Mutating a minibinder against a Halothiobacillus asparaginase domain

The target is an L-asparaginase N-terminal domain-containing protein from Halothiobacillus: MRPHRSLEVTSKFAIPTRLPVVVINTGGTLNKCYDPIAGQLIVSPDEAVISRLLESAAPNLDIHLMGLIHKDSLEMTDEDRKLIIAAIRTLPGLLQQAPIIVVHGTDTLHQTATMLDQANLDHVVVLTGAMRPAELEPRESALHMGLALGFLAADPPPGVYVAMHGRVAPYAFLRKNYDQGVFRPLPMTD

The starting design was a 66-residue minibinder: MIKLFYDKEDLEDVFEIFKKYPNAKVINISEEEDFVTVYLDFGGNKELYADLIFEVEDFLEEKRAQ

Here is the predicted structure of the unmutated complex.
Amino acid sequence: MRPHRSLEVTSKFAIPTRLPVVVINTGGTLNKCYDPIAGQLIVSPDEAVISRLLESAAPNLDIHLMGLIHKDSLEMTDEDRKLIIAAIRTLPGLLQQAPIIVVHGTDTLHQTATMLDQANLDHVVVLTGAMRPAELEPRESALHMGLALGFLAADPPPGVYVAMHGRVAPYAFLRKNYDQGVFRPLPMTD
Amino acid sequence: MIKLFYDKEDLEDVFEIFKKYPNAKVINISEEEDFVTVYLDFGGNKELYADLIFEVEDFLEEKRAQ
């Protein structure tokens, strides 16, 4: 039996859509820069380090970089973690559904992830950072940013995730091993 | 320097809240289509910016719940 009509082949080229992404800077080692007056690394008071890491991704992303907290990871407090929640809850309407990357120091990242999860924010939230300053070793930070961006571009369900050391997972399954200085998958326990 | 995002329609109300925090100086406002980026300097006085942000959160949550 022959078909009565040919199947219509449609092809369309879509102009690339710029995906909105909110990036919230909270500081951490990724953001450390050498201060020659102090003779030491300090957490940068601005977003320039993060902005430079993201330059090559900009053509297909609508990146909104928030400068919220500029602290060493060990100086982060529960008040600071509440500030991150407040900043997300007060996002303007165009950004209320946007995926979020939180750039954060590694030592207390899990505490922030736990508090963000408890807030039920209805966003994809990916926490990331680095063990090395991007100014000294940009490859780690660039890989982590690329990992986070690739993950959120796949439109995952809302929730709190960690992107570190080659893996992306819900925050409860990927935590810093302090002896090794590496984020390791953990089995879920009830 | 702190960079925050607000809807244009909320900006007048947000600035009324900022008046309660005299050490918070609006350095610049950058307009987007439907929202603005507000640049704030607290002159090294970090203790007050948390209260400012929490007060704005409380206000906007109430306004949006209306």

The site combines a target strand (H64 to G67), a helix face (E79, K82, L83, A86, R89, T90) and the stretch from L91 to Q96. The binder laid its first strand along the target's strand, set its second helix against the helix face, and reached target P92 and L94 with loops. All structures and binding changes here came from a computational model, and none was measured.

Candidate 1. With K3L+I53L+R64L, the predicted interaction with the target suffered badly. The model could not place this binder reliably. Binder K3 had formed a salt bridge with target E47, and binder R64 a hydrogen bond to the backbone of target L91. Leucine's side chain can do neither, which may explain the loss.

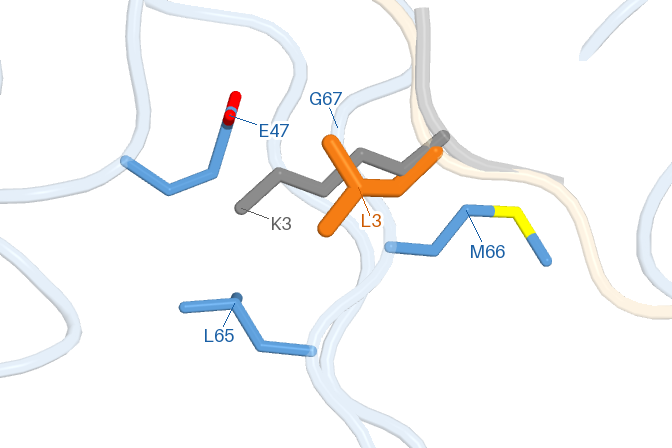
K3L beside target E47, L65, M66 and G67, with the old side chain in gray, the new one in orange and target residues in blue. Here and below, any dashes link polar atoms that lie close in one sampled model; the text follows the consensus of the predictions, so the two can differ.

Candidate 2. A50S+I53V+E57D made the binder a looser partner in the prediction. All three positions kept their contacts, including the salt bridge from binder position 57 to target R89, so the contacts do not explain the decline.

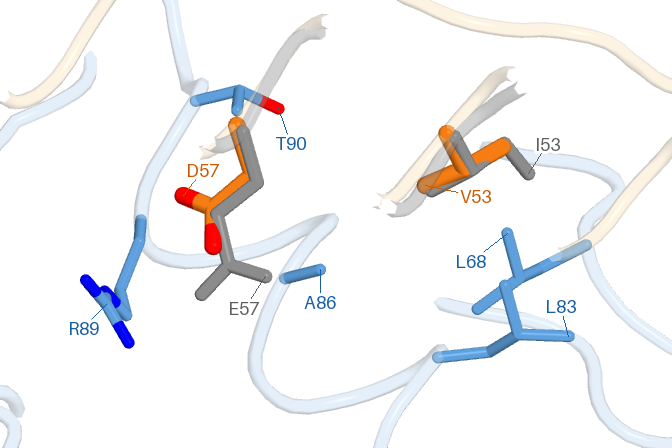
E57D and I53V near target L83, A86, R89 and T90.

Candidate 3. As a result of Y6W+E57K+L60E, much of the predicted affinity was lost. No dependable binding mode emerged. Lysine put a positive charge where binder E57 had paired with target R89, and glutamate replaced a leucine lying against target T90. Either could plausibly have hurt.

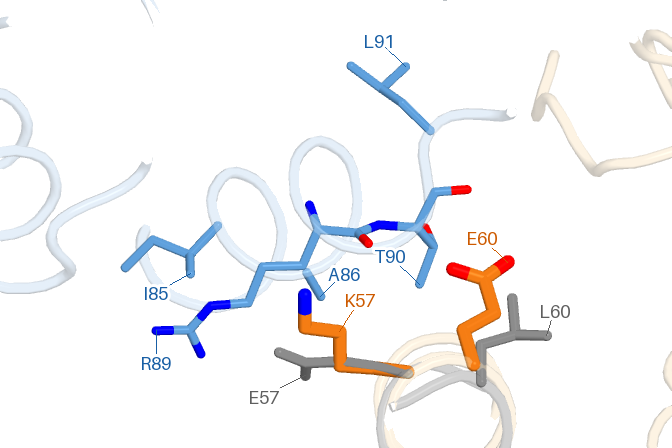
E57K and L60E, overlaid on the earlier design's pose, near target A86, R89 and T90.

Candidate 4. F5Y+E57D yielded a binder expected to grip about as firmly as the current lead, still the starting design. The new tyrosine stayed against target H64, M66 and P92 and added a hydrogen bond to the backbone of target L65. However, binder K3 lost its backbone hydrogen bond with target G67, so gains and losses may have cancelled.

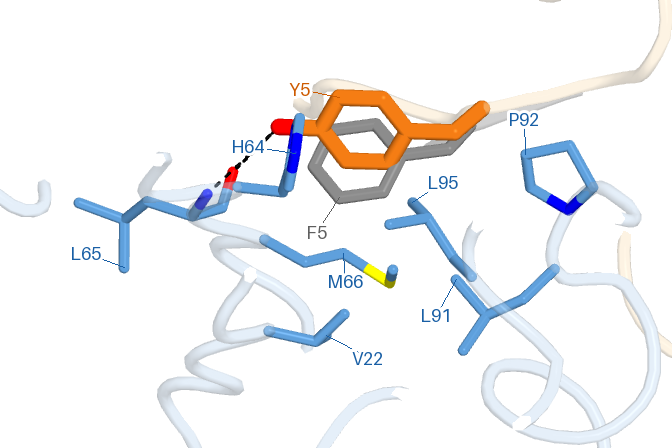
F5Y among target H64, L65, M66 and P92.

Candidate 5. For K3L+A50P, computed affinity was sharply down. The model found no convincing placement. The salt bridge to target E47 was again impossible, and proline, which lacks a backbone NH, may have distorted the binder helix where A50 had met target E79 and L83.

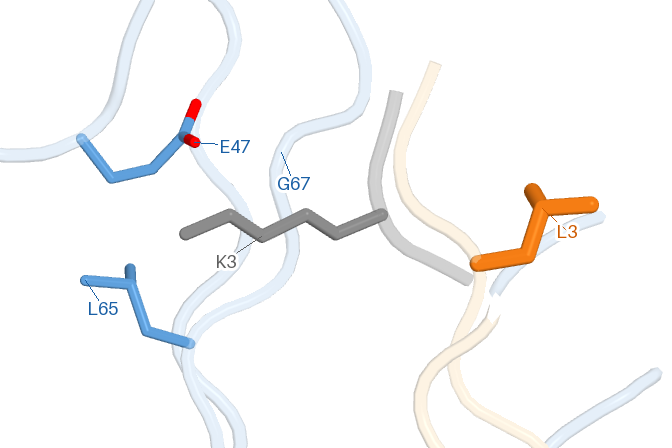
K3L, overlaid on the earlier design's pose, near target E47, L65 and G67.

Candidate 6. With F35Y+K46Q, the predicted interaction benefited. Binder Y35 kept the ring's contacts with target H64, P92 and L95 while adding a hydrogen bond to H64. Binder Q46 hydrogen-bonded to target D80, where lysine had made no lasting contact. Either new bond could have helped. Both mutations were carried forward, and this became the current lead.

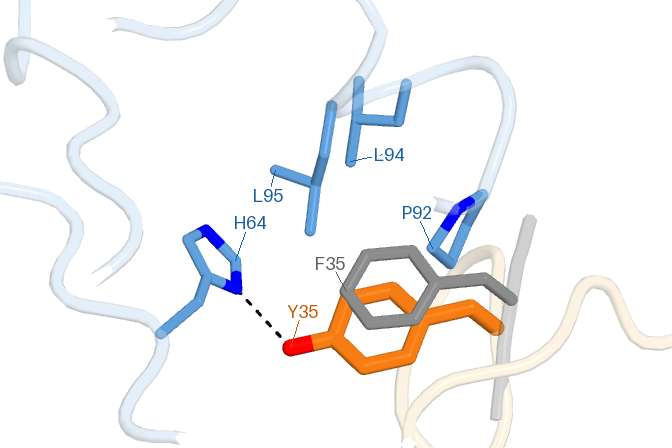
F35Y beside target H64, P92, L94 and L95.

Candidate 7. Adding E57D+L60I gave the target a much looser predicted partner. Binder D57 still paired with target R89, and binder I60 still touched target T90. The contacts offer no clear reason for so large a drop.

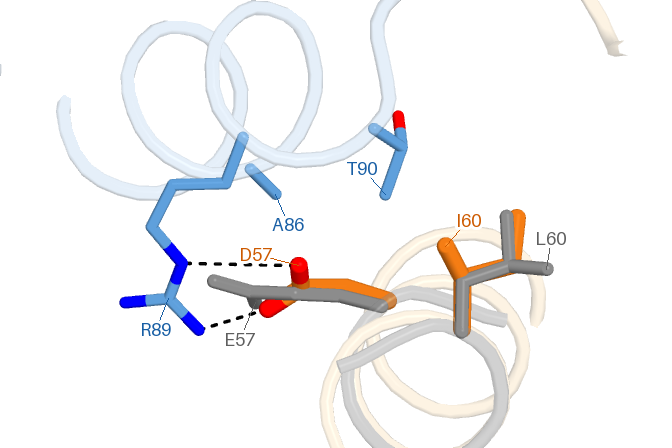
E57D and L60I facing target A86, R89 and T90.

Candidate 8. When F5Y+E57D was tried on the new lead, predicted affinity fell. Binder Y5 again bonded to the backbone of target L65, but binder M1 and K3 lost their backbone hydrogen bonds with target P45 and G67. This pair had been neutral in candidate 4, so its effect seemed to depend on the surrounding sequence.

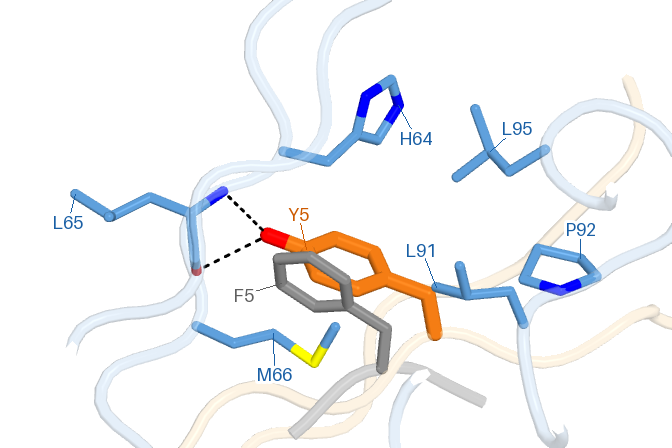
F5Y near target H64, L65, M66 and L95.

Candidate 9. F5Y+F54L produced a binder modelled to grip far less firmly than the current lead. Binder F54 had spread across target E79, K82, L83 and A86, whereas leucine reached only K82. Uncovering that much of the helix face was a likely cost, although the backbone bonds lost in candidate 8 disappeared here too.

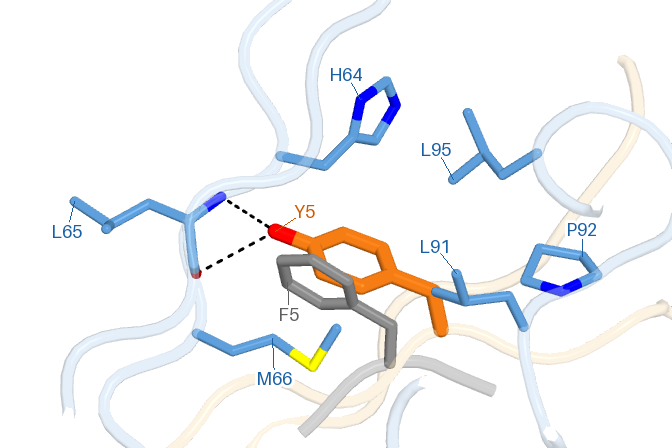
F5Y with target H64, L65, M66 and P92 around it.

Candidate 10. I2K+F5Y+A50I sent computed affinity steeply down. Binder I2 had rested against target L68, which lysine only grazed. The bulkier I50 reached target L83, but binder F54 lost target E79 and binder E61 lost its salt bridge with target R89. A larger side chain at 50 may have shifted the helix.

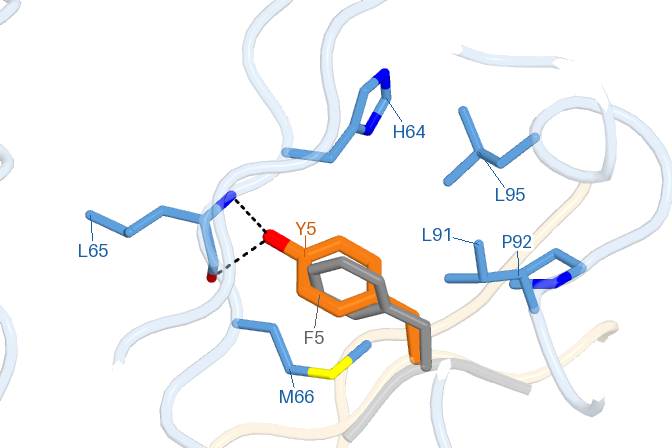
F5Y next to target H64, L65, M66, P92 and L95.

Candidate 11. With F5Y+Y49F+E57D, the predicted interaction improved. Binder Y49 had hydrogen-bonded to the backbone of target L68. Phenylalanine instead nestled against that leucine while keeping target L83, and binder Q46 took over the backbone bond. Only Y49F separated this candidate from candidate 8, so it made the difference in this background, probably because a fully nonpolar ring suits the two leucines. All three mutations joined the current lead.

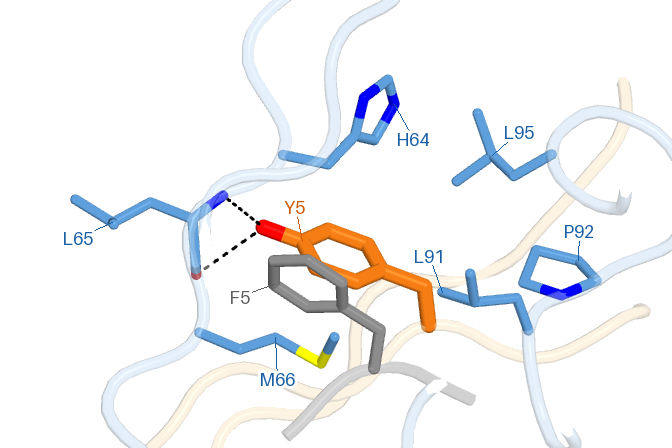
F5Y alongside target H64, L65, M66 and P92.

Candidate 12. F42M+L60I+E62K left the binder an essentially unchanged partner in the model. Binder positions 42 and 62 made no sustained target contact before or after, and isoleucine at 60 touched target T90 as leucine had. L60I was therefore tolerated here, unlike in the combination of candidate 7. The lead stayed as it was.

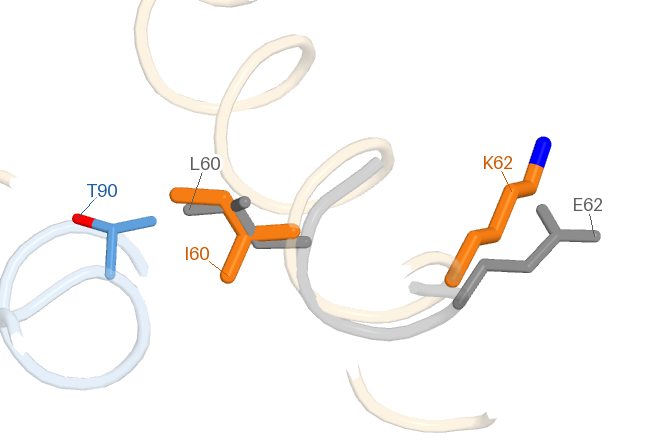
L60I and E62K, shown with target T90.

Candidate 13. D34R+I53P cost a great deal of predicted affinity. The model could not settle on a complex. Binder D34 had touched target L94, and binder I53 had covered target L83 and A86. A mid-helix proline is the natural suspect, but the charge reversal at 34 was not tested separately.

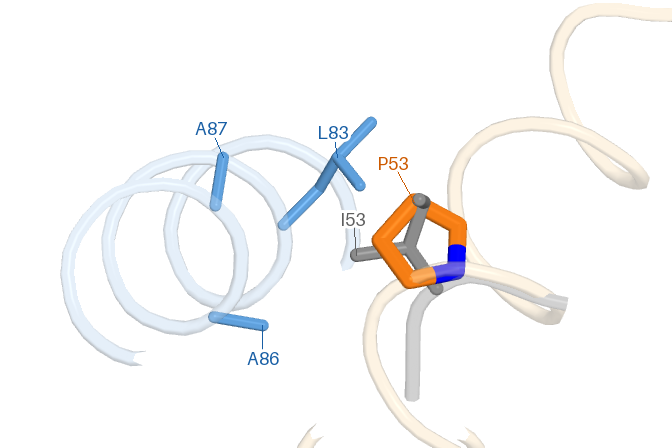
I53P, overlaid on the earlier design's pose, near target L83, A86 and A87.

Candidate 14. Y5F+A50L was expected to hold the target much less firmly than the current lead. Phenylalanine gave up the hydrogen bond to target L65, and binder K3 regained its bonds to target E47 and G67. With leucine at 50, both binder Q46 and F49 lost target L68. As in candidate 10, extra bulk at 50 may have displaced the helix.

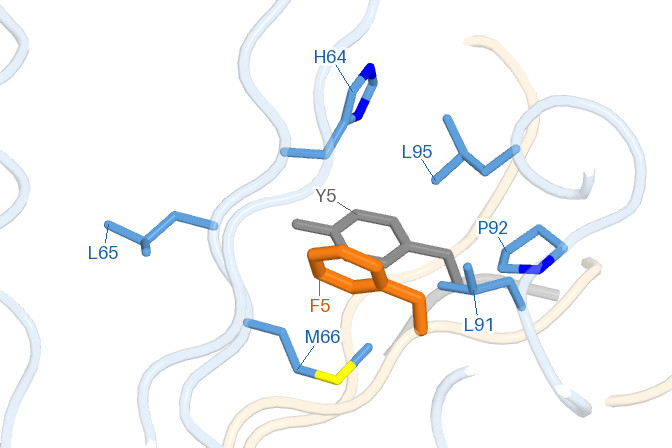
Y5F among target H64, L65, M66, P92 and L95.

Candidate 15. For I2R+D7F+Q46E, computed affinity was far lower. Binder R2 bonded to the backbone of target G67 but abandoned target L68. Binder F7 touched target P92, G93 and Q96 yet could not make aspartate's hydrogen bond to the G93 backbone. Binder E46 swapped the L68 backbone for target H70. The new contacts apparently did not make up for the old ones.

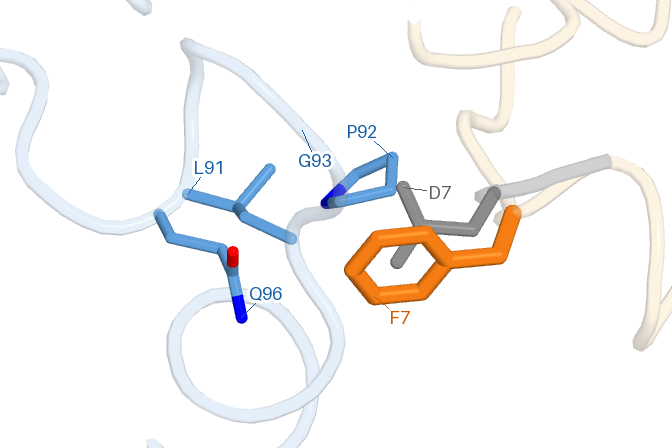
D7F near target L91, P92, G93 and Q96.

Candidate 16. With Y5I+D57H+E61D, the predicted interaction suffered heavily. Binder I5 kept its nonpolar contacts but had no hydroxyl for the backbone of target L65. Both salt bridges to target R89 vanished: histidine at 57 carries no negative charge, and aspartate at 61 was probably too short to reach.

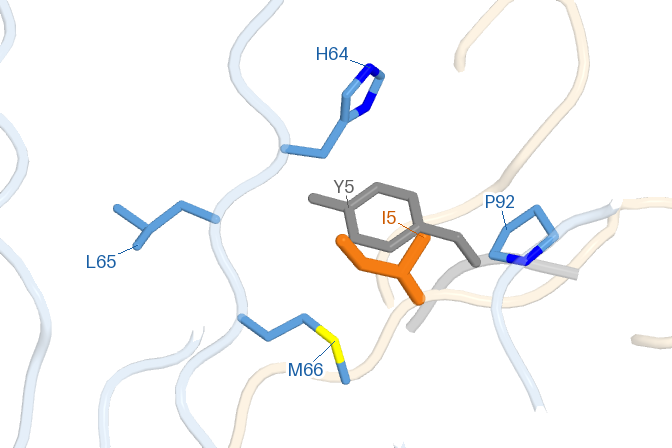
Y5I beside target H64, L65, M66 and P92.

Candidate 17. K3I+D57Y made for a looser predicted partner. Binder I3 made more contact than lysine had, touching target E47, M66 and G67 and restoring the backbone bond with G67. Binder Y57 still lay against target A86, R89 and T90, but without a salt bridge. That missing charge pair may have outweighed the gains along the strand.

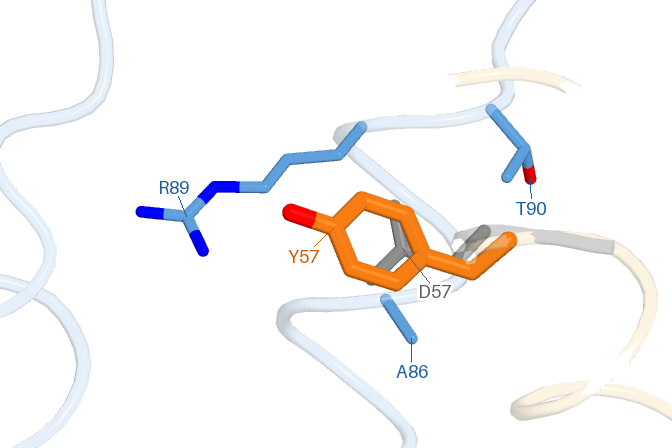
D57Y facing target A86, R89 and T90.

Candidate 18. As a result of D34V+F49E, predicted affinity dropped a long way. Binder V34 kept the contact with target L94. Glutamate at 49, however, lost target L83 and only brushed G67 and L68, and binder Q46 lost its bond to the L68 backbone. A charge in place of the ring between two leucines was the likelier cause.

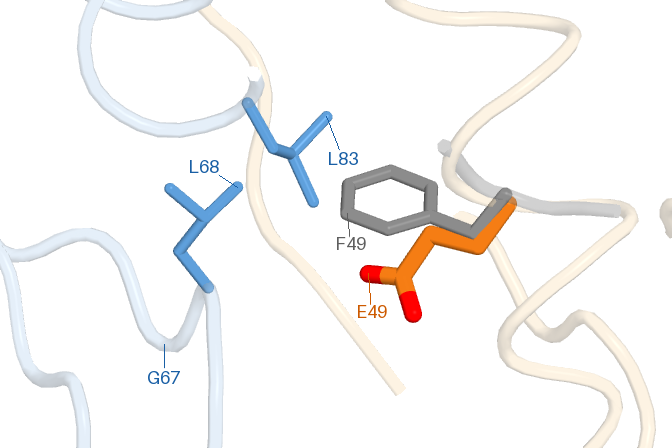
F49E near target G67, L68 and L83.

The best design overall was candidate 11, carrying F5Y+F35Y+K46Q+Y49F+E57D. It had a confidently modelled interface and was predicted to bind far better than the starting design.

Its sequence was: MIKLYYDKEDLEDVFEIFKKYPNAKVINISEEEDYVTVYLDFGGNQELFADLIFEVDDFLEEKRAQ

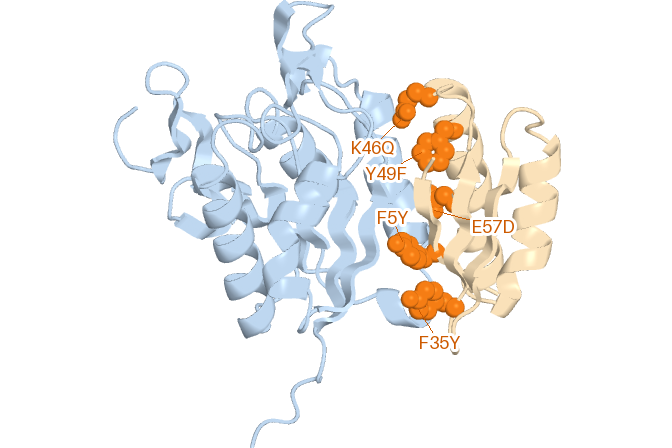
The final complex, with the target in pale blue, the binder in pale orange and the side chains that differ from the start as orange spheres.

Against this target, the predictions favor a nonpolar helix face over target L68, L83 and A86. On the binder, that means phenylalanine at 49 and 54, isoleucine at 53 and a small alanine at 50, with isoleucine at 2 also covering L68. Y49F has the most direct support, while the other preferences are inferred from combined mutations.

Around that core, the predictions favor acidic binder residues at 57 and 61 to pair with target R89. Aspartate or glutamate can make the bridge from 57, but 61 seems to need glutamate's length. Binder 60 suits an aliphatic side chain against target T90. Aromatic rings at binder 5 and 35 cover target H64 and P92, with tyrosine adding hydrogen bonds, although F5Y was part of a gain only alongside Y49F. Binder D7 and Q46 supply hydrogen bonds to the target backbone at G93 and L68.

The changes to avoid, judging by the predictions, are prolines in the binding helix, bulk at binder 50, a smaller side chain at 54, charges at 2 or 49, and the loss of the acids facing target R89.